User: A histidine sits on a strand of the protein-export protein SecB from Cardiobacteriales, in a site that also takes in a loop and a helix. How does this 86-residue minibinder meet that site?

Target: MAEEQQPRILLEVRKLYVGDLSVEVPNAPEVFQQSLNPEISLGINHENKKLKEENYYSVHLRLTVTAKDSTSSSVIYLVEATQTGIFEIVGLDESQLQHALNVYCTTVLYPYAREVISSAITHAGFPSLYLQPINFDALYQQQLQQEQNTTAQGGEA

Starting binder: GYRPIMSLEFTDDKGYTLEIPISRDVNDPDILMMEVINRTNGEVEEQALELRRDPKTGEYRPIGASNGMSLDEAQARFELLRAIFQ

This is the structural model for those sequences.
């Protein structure tokens, strides 16, 4: 009886850590005695790197939350965290690898990054902010569509 | 007018930027303005969707749009954008 081995496909988290965390309350303590109307900005940035060990990648998801008082435009707080994962990714072609790095990995990291941010805001003396879910697949598809539209308008001979 | 309530800013390592400021109508809490600003390789596209919440279902739908969009086009655009927040 002969069993053929399936091609090895692997997407695994090998390490999770917070690479950066900052909490700023520049107008403390006076801000805690003011009536505020907060406007929340969420910045999301990510990057990935191929590591020296074969099939290893680091993905860095940075979330930046800025709360500003909409009346005065002064900063209430600024919280930033870079949630990082080291991933082992085997058996994917280039298109599949880019999808994994831009979608799978960021999707894995976001709940961890969200908790770090929420906890940091509470430590800054403000009510918890629970960031909404983000669909990184939808973001990636939006990016791909935008790139395709620009390339297609360039035409072909 | 509109009061800003939140924004989302997304950037990747390839120069793509997406910015979505969201604001609420000061006179009608069921009306939001969603602006969408895309930047790719120096090109900028800006759109705005005015959304109304159905108080029975809580669902939003476009009631106005910038750039001459029809409501059917605005609905299709909103569906793509809504997926980001799911």
């Amino acid at each position: 009886m002969a069993e053929e081995q399936q091609p090895r496909i692997l997407l695994e988290v090998r390490k999770l850590y917070v690479g950066d965390l900052s909490v700023e309350v520049p107008n403390a303590p006076e801000v805690f005695q003011q009536s505020l109307n907060p406007e929340i900005s969420l910045g999301i940035n990510h990057e990935n790197k191929k590591l020296k060990e074969e099939n290893y990648y680091s993905v860095h998801l940075r979330l930046t939350v800025t709360a500003k008082d909409s009346t005065s435009s002064s900063v209430i707080y600024l919280v930033e965290a870079t949630q990082t994962g080291i991933f082992e990714i085997v058996g994917l072609d280039e298109s599949q690898l880019q999808h994994a790095l831009n979608v799978y990995c960021t999707t894995v990291l976001y709940p961890y990054a969200r908790e770090v941010i929420s906890s940091a805001i509470t430590h800054a003396g403000f009510p918890s902010l629970y960031l909404q879910p983000i669909n990184f697949d939808a973001l990636y598809q939006q990016q791909l569509q935008q790139e395709q539209n620009t390339t297609a308008q360039g035409g072909e001979a | 007018g509109y009061r800003p309530i939140m924004s989302l800013e997304f950037t990747d390592d390839k120069g793509y930027t997406l910015e979505i400021p969201i604001s609420r109508d000061v006179n009608d809490p069921d009306i939001l303005m969603m602006e969408v600003i895309n930047r790719t390789n120096g090109e900028v596209e800006e759109q705005a969707l005015e959304l109304r919440r159905d108080p029975k279902t809580g669902e939003y739908r476009p009631i106005g749009a910038s750039n001459g969009m029809s409501l059917d086009e605005a609905q299709a655009r909103f569906e793509l954008l809504r997926a980001i927040f799911q």

Model: All structures and binding outcomes here are computed estimates, with nothing measured. The binder's first strand pairs with target I40, L42, I44 and H46 through backbone hydrogen bonds. Binder L8 and F10 rest on hydrophobic side chains, while I84, on its helix, bonds to the backbone of target N135.

User: The first trial mutates the binder: F to I at position 10, T to L at 11 and Y to S at 16. F10 touches target I44, H46 and L139, T11 bonds to I44, N45 and H46, and Y16 meets Q143 and Q146. What is the impact?

Model: Predicted binding strength decreases. No reliable pose emerges, so no single mutation can be blamed.

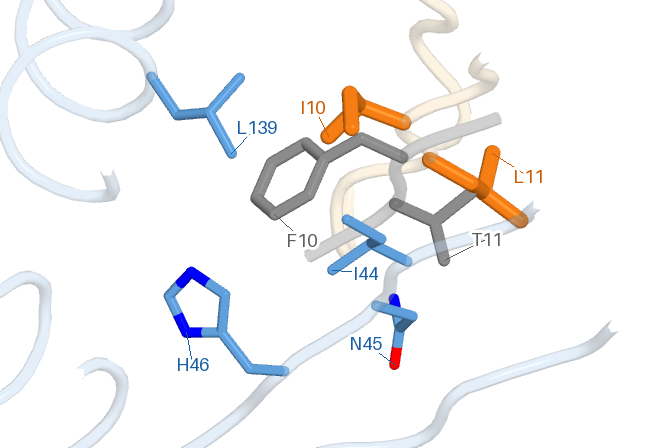
F to I at 10 and T to L at 11 near target I44, H46 and L139, with old side chains gray, new ones orange and target residues blue. In every panel, a dashed line is a polar contact in that particular model; a bond that most other predictions lack is treated as absent in the text.

User: Classify P to H at position 4 with Y to L at 16. P4 rests on target E39, and Y16 on Q143 and Q146.

Model: Predicted binding is decreased. H4 adds a hydrogen bond to target E39 and L16 meets Q146 and E147, but binder T11 loses its backbone bond to H46. The strand pairing may be fraying.

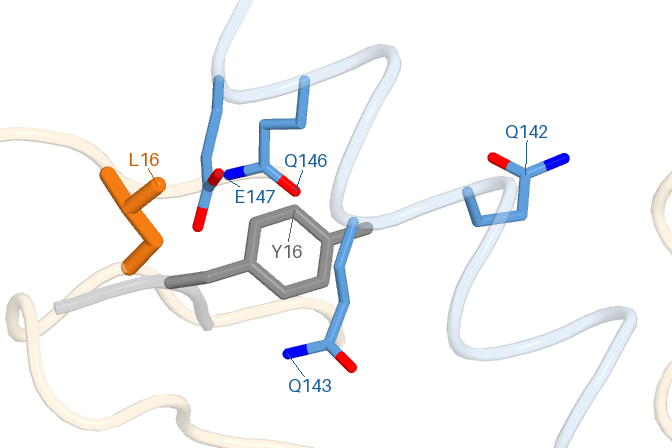
Y to L at 16 near target Q143, Q146 and E147.

User: What affinity change is expected from I to Y at position 84 and Q to F at 86? I84 bonds to target N135 and touches A138 and L139; Q86 grazes P133 and N135.

Model: A large predicted decrease, with no dependable pose. The rings may be too bulky here.

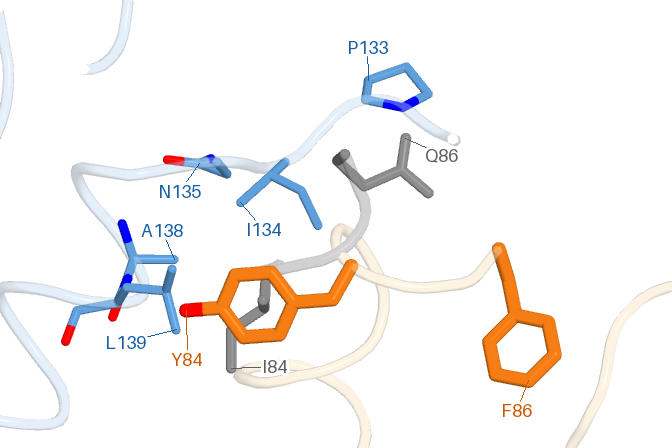
I to Y at 84 and Q to F at 86, overlaid on the earlier pose near target N135 and L139.

User: Does S to T at position 7 with F to M at 10 make a better or worse binder? S7 bonds to target I40, S41 and L42; F10 touches I44, H46 and L139.

Model: A worse one, as modelled. T7 keeps the backbone bonds but only touches target S41, and binder M10 and T11 both lose H46. Flexible methionine may support the pairing less well than a ring.

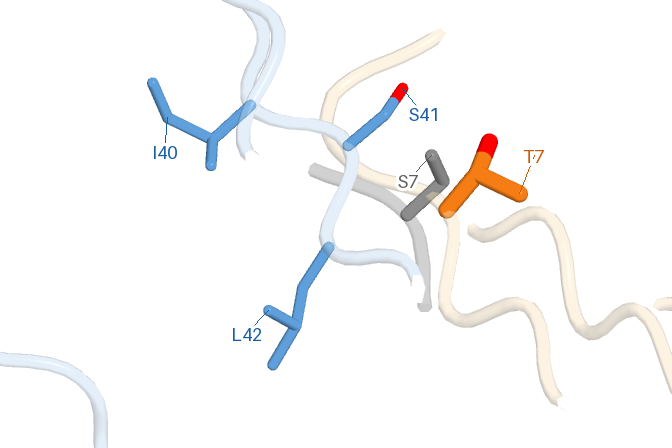
S to T at 7 near target I40, S41 and L42.

User: How does D to P at position 13 with E to R at 43 stack up against the start? D13 touches target E47; binder E43 has no steady partner.

Model: Ahead in predicted binding, making it the best design so far. P13 rests on target H46, and R43 reaches Q153. Proline may stiffen the binder's loop, though either mutation could be responsible. Both carry forward.

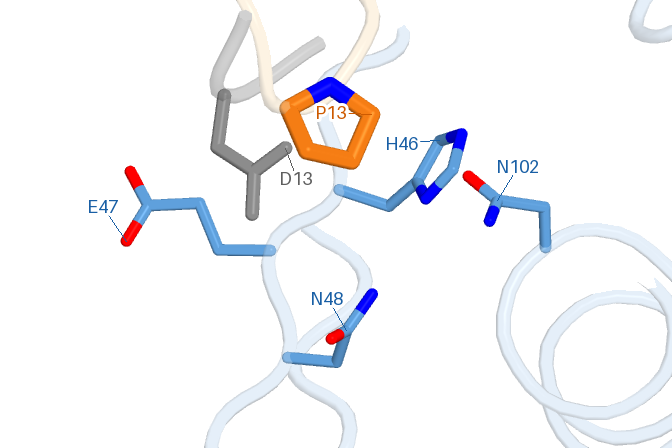
D to P at 13 near target H46 and E47.

User: Is it bad news to mutate R to N at position 3, I to Y at 84 and Q to W at 86? R3 has no lasting contact, I84 holds target N135 and L139, and Q86 brushes N135.

Model: Yes, predicted binding is far worse, and the pose is uncertain. Crowding at the end of the binder's helix is again plausible.

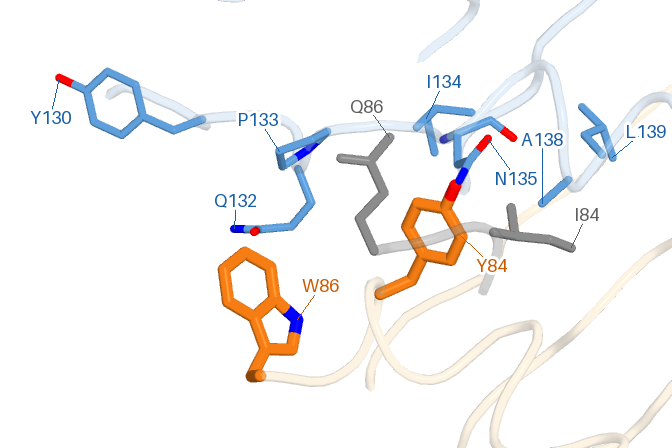
I to Y at 84 and Q to W at 86, overlaid on the earlier pose near target I134, N135 and L139.

User: Identify the impact of T to Y at position 11, N to Y at 38 and I to Y at 84. T11 pairs with target I44 and H46, N38 touches Q146, and I84 holds N135 and L139.

Model: Computed binding strength falls sharply, without a trustworthy pose. All three trials containing Y84 fare very poorly, which implicates it without isolating it.

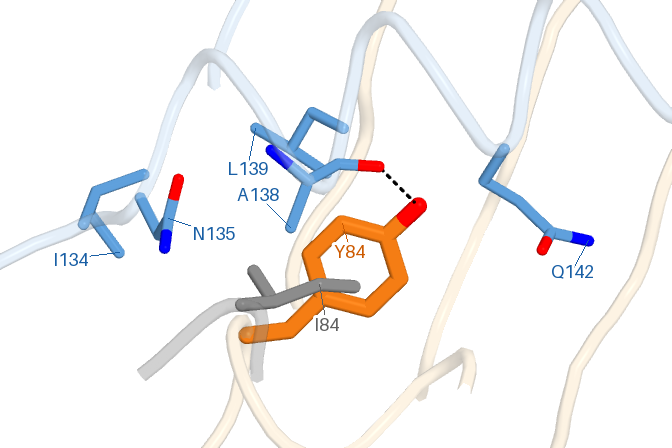
I to Y at 84 near target N135, A138 and L139.

User: Classify L to F at position 8, L to K at 18 and E to G at 45. L8 touches target L42, L18 grazes L139 and Q142, and binder E45 bonds to Q146.

Model: Predicted binding is greatly decreased, and no pose is reliable. Lysine may bring charge too near hydrophobic target L139, or glycine may loosen the binder's sheet.

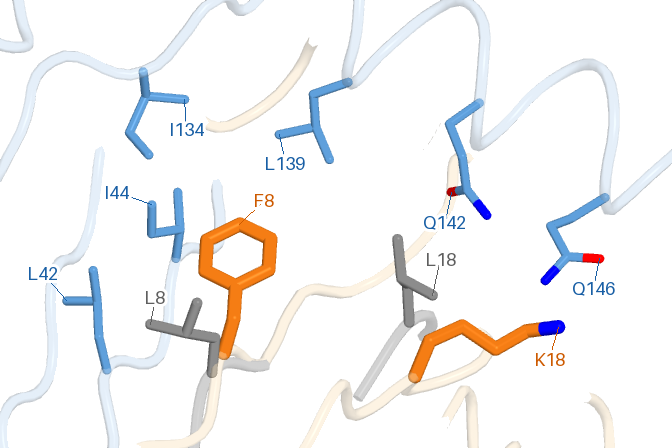
L to F at 8 and L to K at 18 near target L42, I44 and L139.

User: What change is expected from F to I at position 10, N to R at 41 and F to L at 85? F10 now touches target I44, I134 and L139, N41 brushes T150, and F85 meets I134.

Model: A decrease in predicted affinity. I10 loses target I134, L85 only skims it, and R41 finds no steady partner. Smaller side chains probably cover this hydrophobic patch less well.

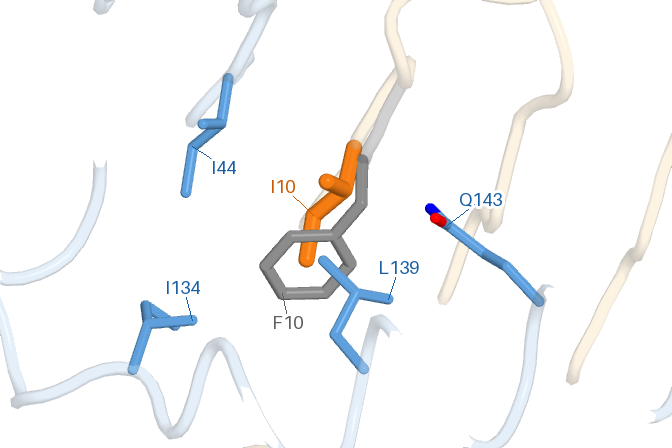
F to I at 10 near target I44, I134 and L139.

User: Better or worse with F to D at position 10 and L to V at 80? F10 covers that same patch; L80 grazes target Q142.

Model: A far worse binder, by prediction. D10 keeps only target L139, V80 still grazes Q142, and binder F85 loses I134. Burying a charge among hydrophobic residues is probably costly.

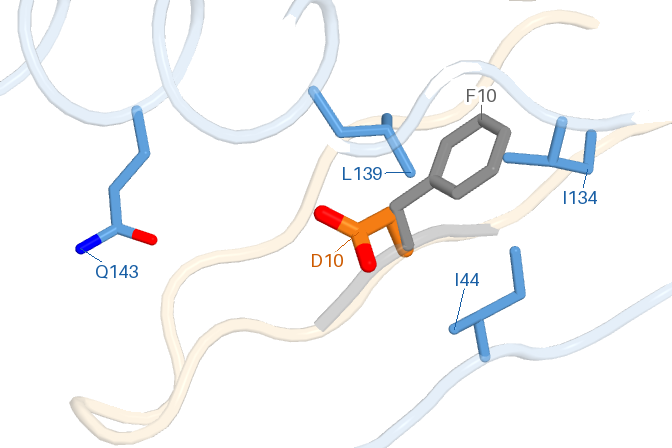
F to D at 10 near target I44, I134 and L139.

User: How does L to W at position 8 with E to I at 9 compare with the best design so far? L8 touches target L42; E9 pairs with L42 and I44.

Model: Ahead on predicted binding, so both carry forward. W8 spans target L42, I44, Q132 and I134, while I9 keeps the same backbone bonds. The broad ring bridging strand and loop is the likelier cause, though it isn't tested alone.

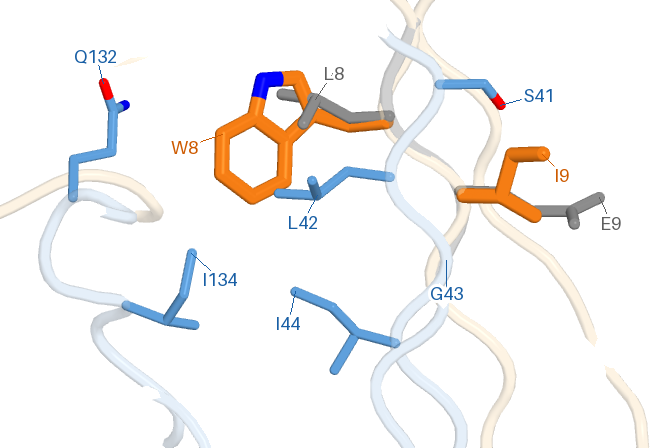
L to W at 8 and E to I at 9 near target L42, I44, Q132 and I134.

User: Is I to L at position 9 with N to R at 41 bad news? I9 pairs with target L42 and I44; N41 skims T150.

Model: Neither good nor bad for predicted binding, and neither is kept. L9 retains the backbone bonds, which need no particular side chain, and R41 makes no lasting contact.

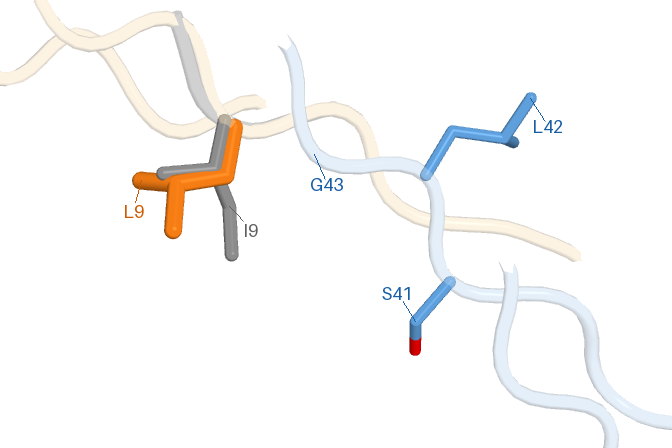
I to L at 9 near target S41, L42 and G43.

User: What is the impact of L to H at position 18 and L to V at 81? Both leucines brush target Q142, and L18 also L139.

Model: Modelled binding strength is essentially unaffected, so neither stays. H18 settles against target L139, Q142 and Q143, while V81 loses touch. Extra contact here apparently adds little.

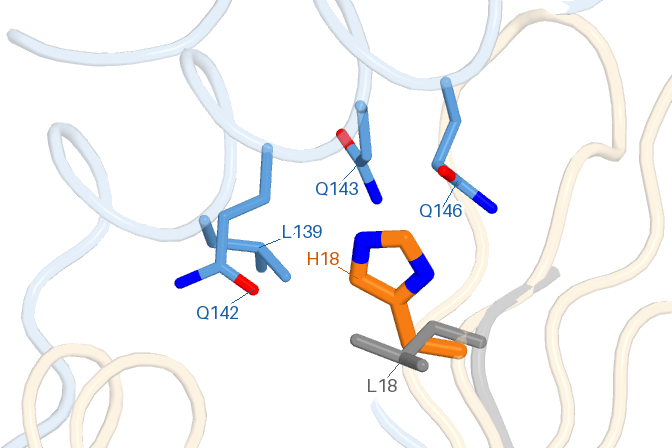
L to H at 18 near target L139, Q142 and Q143.

User: Classify I to E at position 9, L to Q at 80 and L to I at 81. I9 pairs with target L42 and I44; both leucines graze Q142.

Model: Predicted binding is increased, and all three carry forward. E9, the starting residue, keeps the backbone bonds, Q80 and I81 have no steady partners, and binder T40 now rests on target T150. These contacts don't clearly explain the gain.

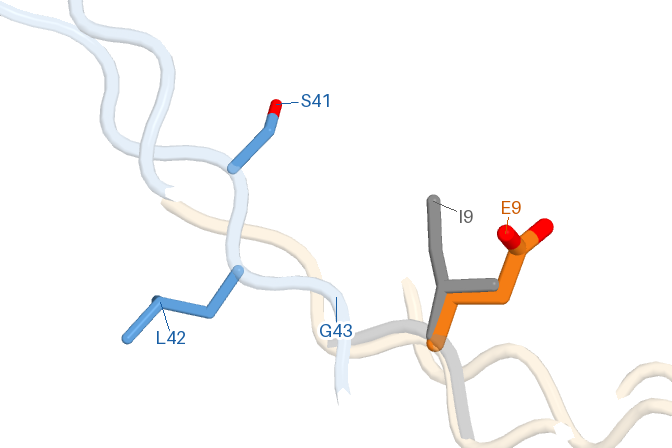
I to E at 9 near target S41, L42 and G43.

User: What change is expected from K to H at position 14, Y to R at 16 and N to L at 38? K14 forms a salt bridge with target E147, Y16 touches E147, and N38 meets Q146.

Model: None to speak of in predicted affinity, so none is kept. H14 loses the bridge, while R16 and L38 keep their partners. These polar contacts may contribute only modestly.

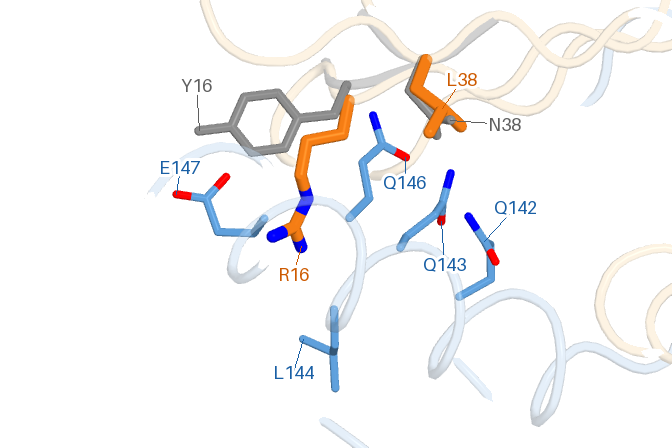
Y to R at 16 and N to L at 38 near target Q146 and E147.

User: Better or worse with F to N at position 10, K to E at 14 and N to H at 38? F10 covers target I44, I134 and L139, K14 pairs with E147, and N38 touches Q146.

Model: Far worse, as predicted. N10 retains only target L139, E14 hardly reaches the like-charged E147, and H38 stays on Q146. The previous trial tolerates losing the salt bridge, so polar N10 is the main suspect.

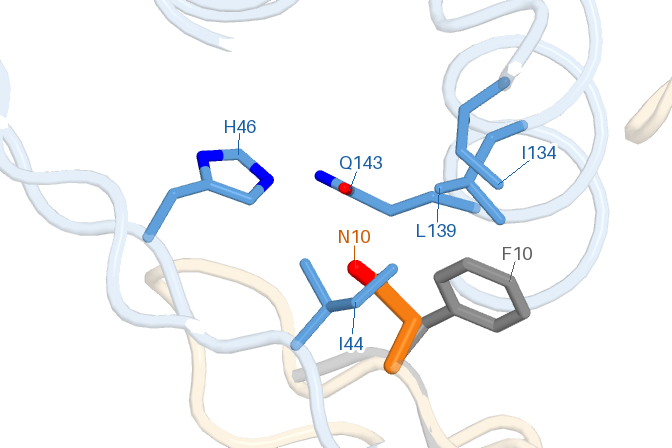
F to N at 10 near target I44, I134 and L139.

User: How does S to L at position 7 with L to Q at 18 stack up? S7 pairs with target I40 and L42; L18 skims L139, Q142 and Q143.

Model: Behind the best design so far in predicted binding. L7 keeps the pairing and touches target S41, while Q18 remains marginal. The contacts leave the drop unexplained.

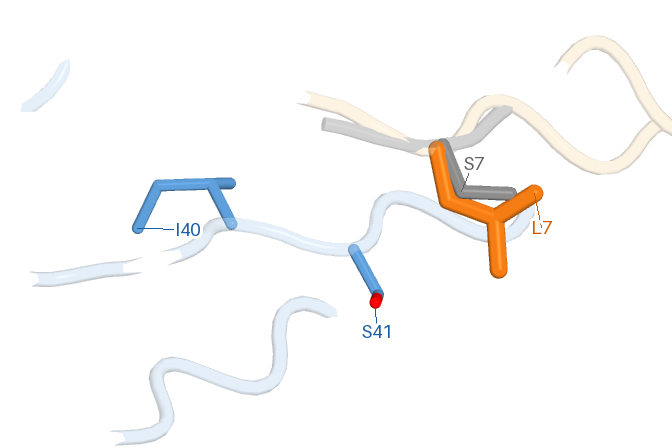
S to L at 7 near target I40 and S41.

User: Which design ranks highest, and what does this target want?

Model: The design from trial 14, predicted to bind far better than the start: GYRPIMSWEFTDPKGYTLEIPISRDVNDPDILMMEVINRTNGRVEEQALELRRDPKTGEYRPIGASNGMSLDEAQARFEQIRAIFQ

It carries L to W at position 8, D to P at 13, E to R at 43, L to Q at 80 and L to I at 81.

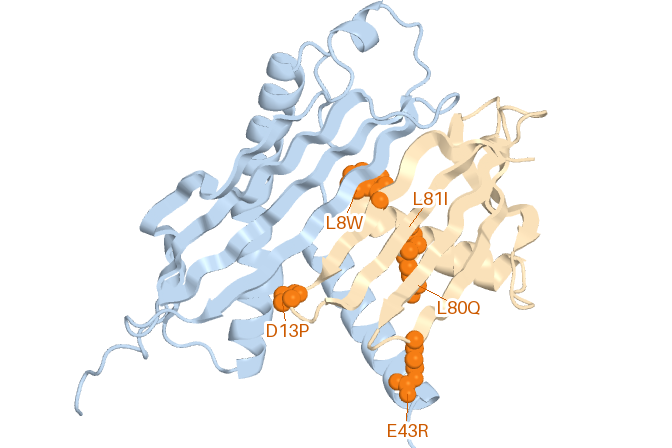
The final complex, with the target pale blue, the binder pale orange and side chains that differ from the start as orange spheres.

The predictions favor a binder strand whose positions 5, 7, 9 and 11 pair with the target backbone from I40 to H46. They favor large aromatics, W8, F10 and F85, over the hydrophobic patch of target L42, I44, I134 and L139. Binder I84 holds target N135 and L139, and P13 suits the loop beside H46. Contacts with target Q146 and E147 seem more forgiving.

Since the mutations come in groups, individual preferences remain inferences. The predictions argue against smaller or polar residues at binder position 10, bulky rings at 84 and 86, and changes that loosen the strand pairing at target H46.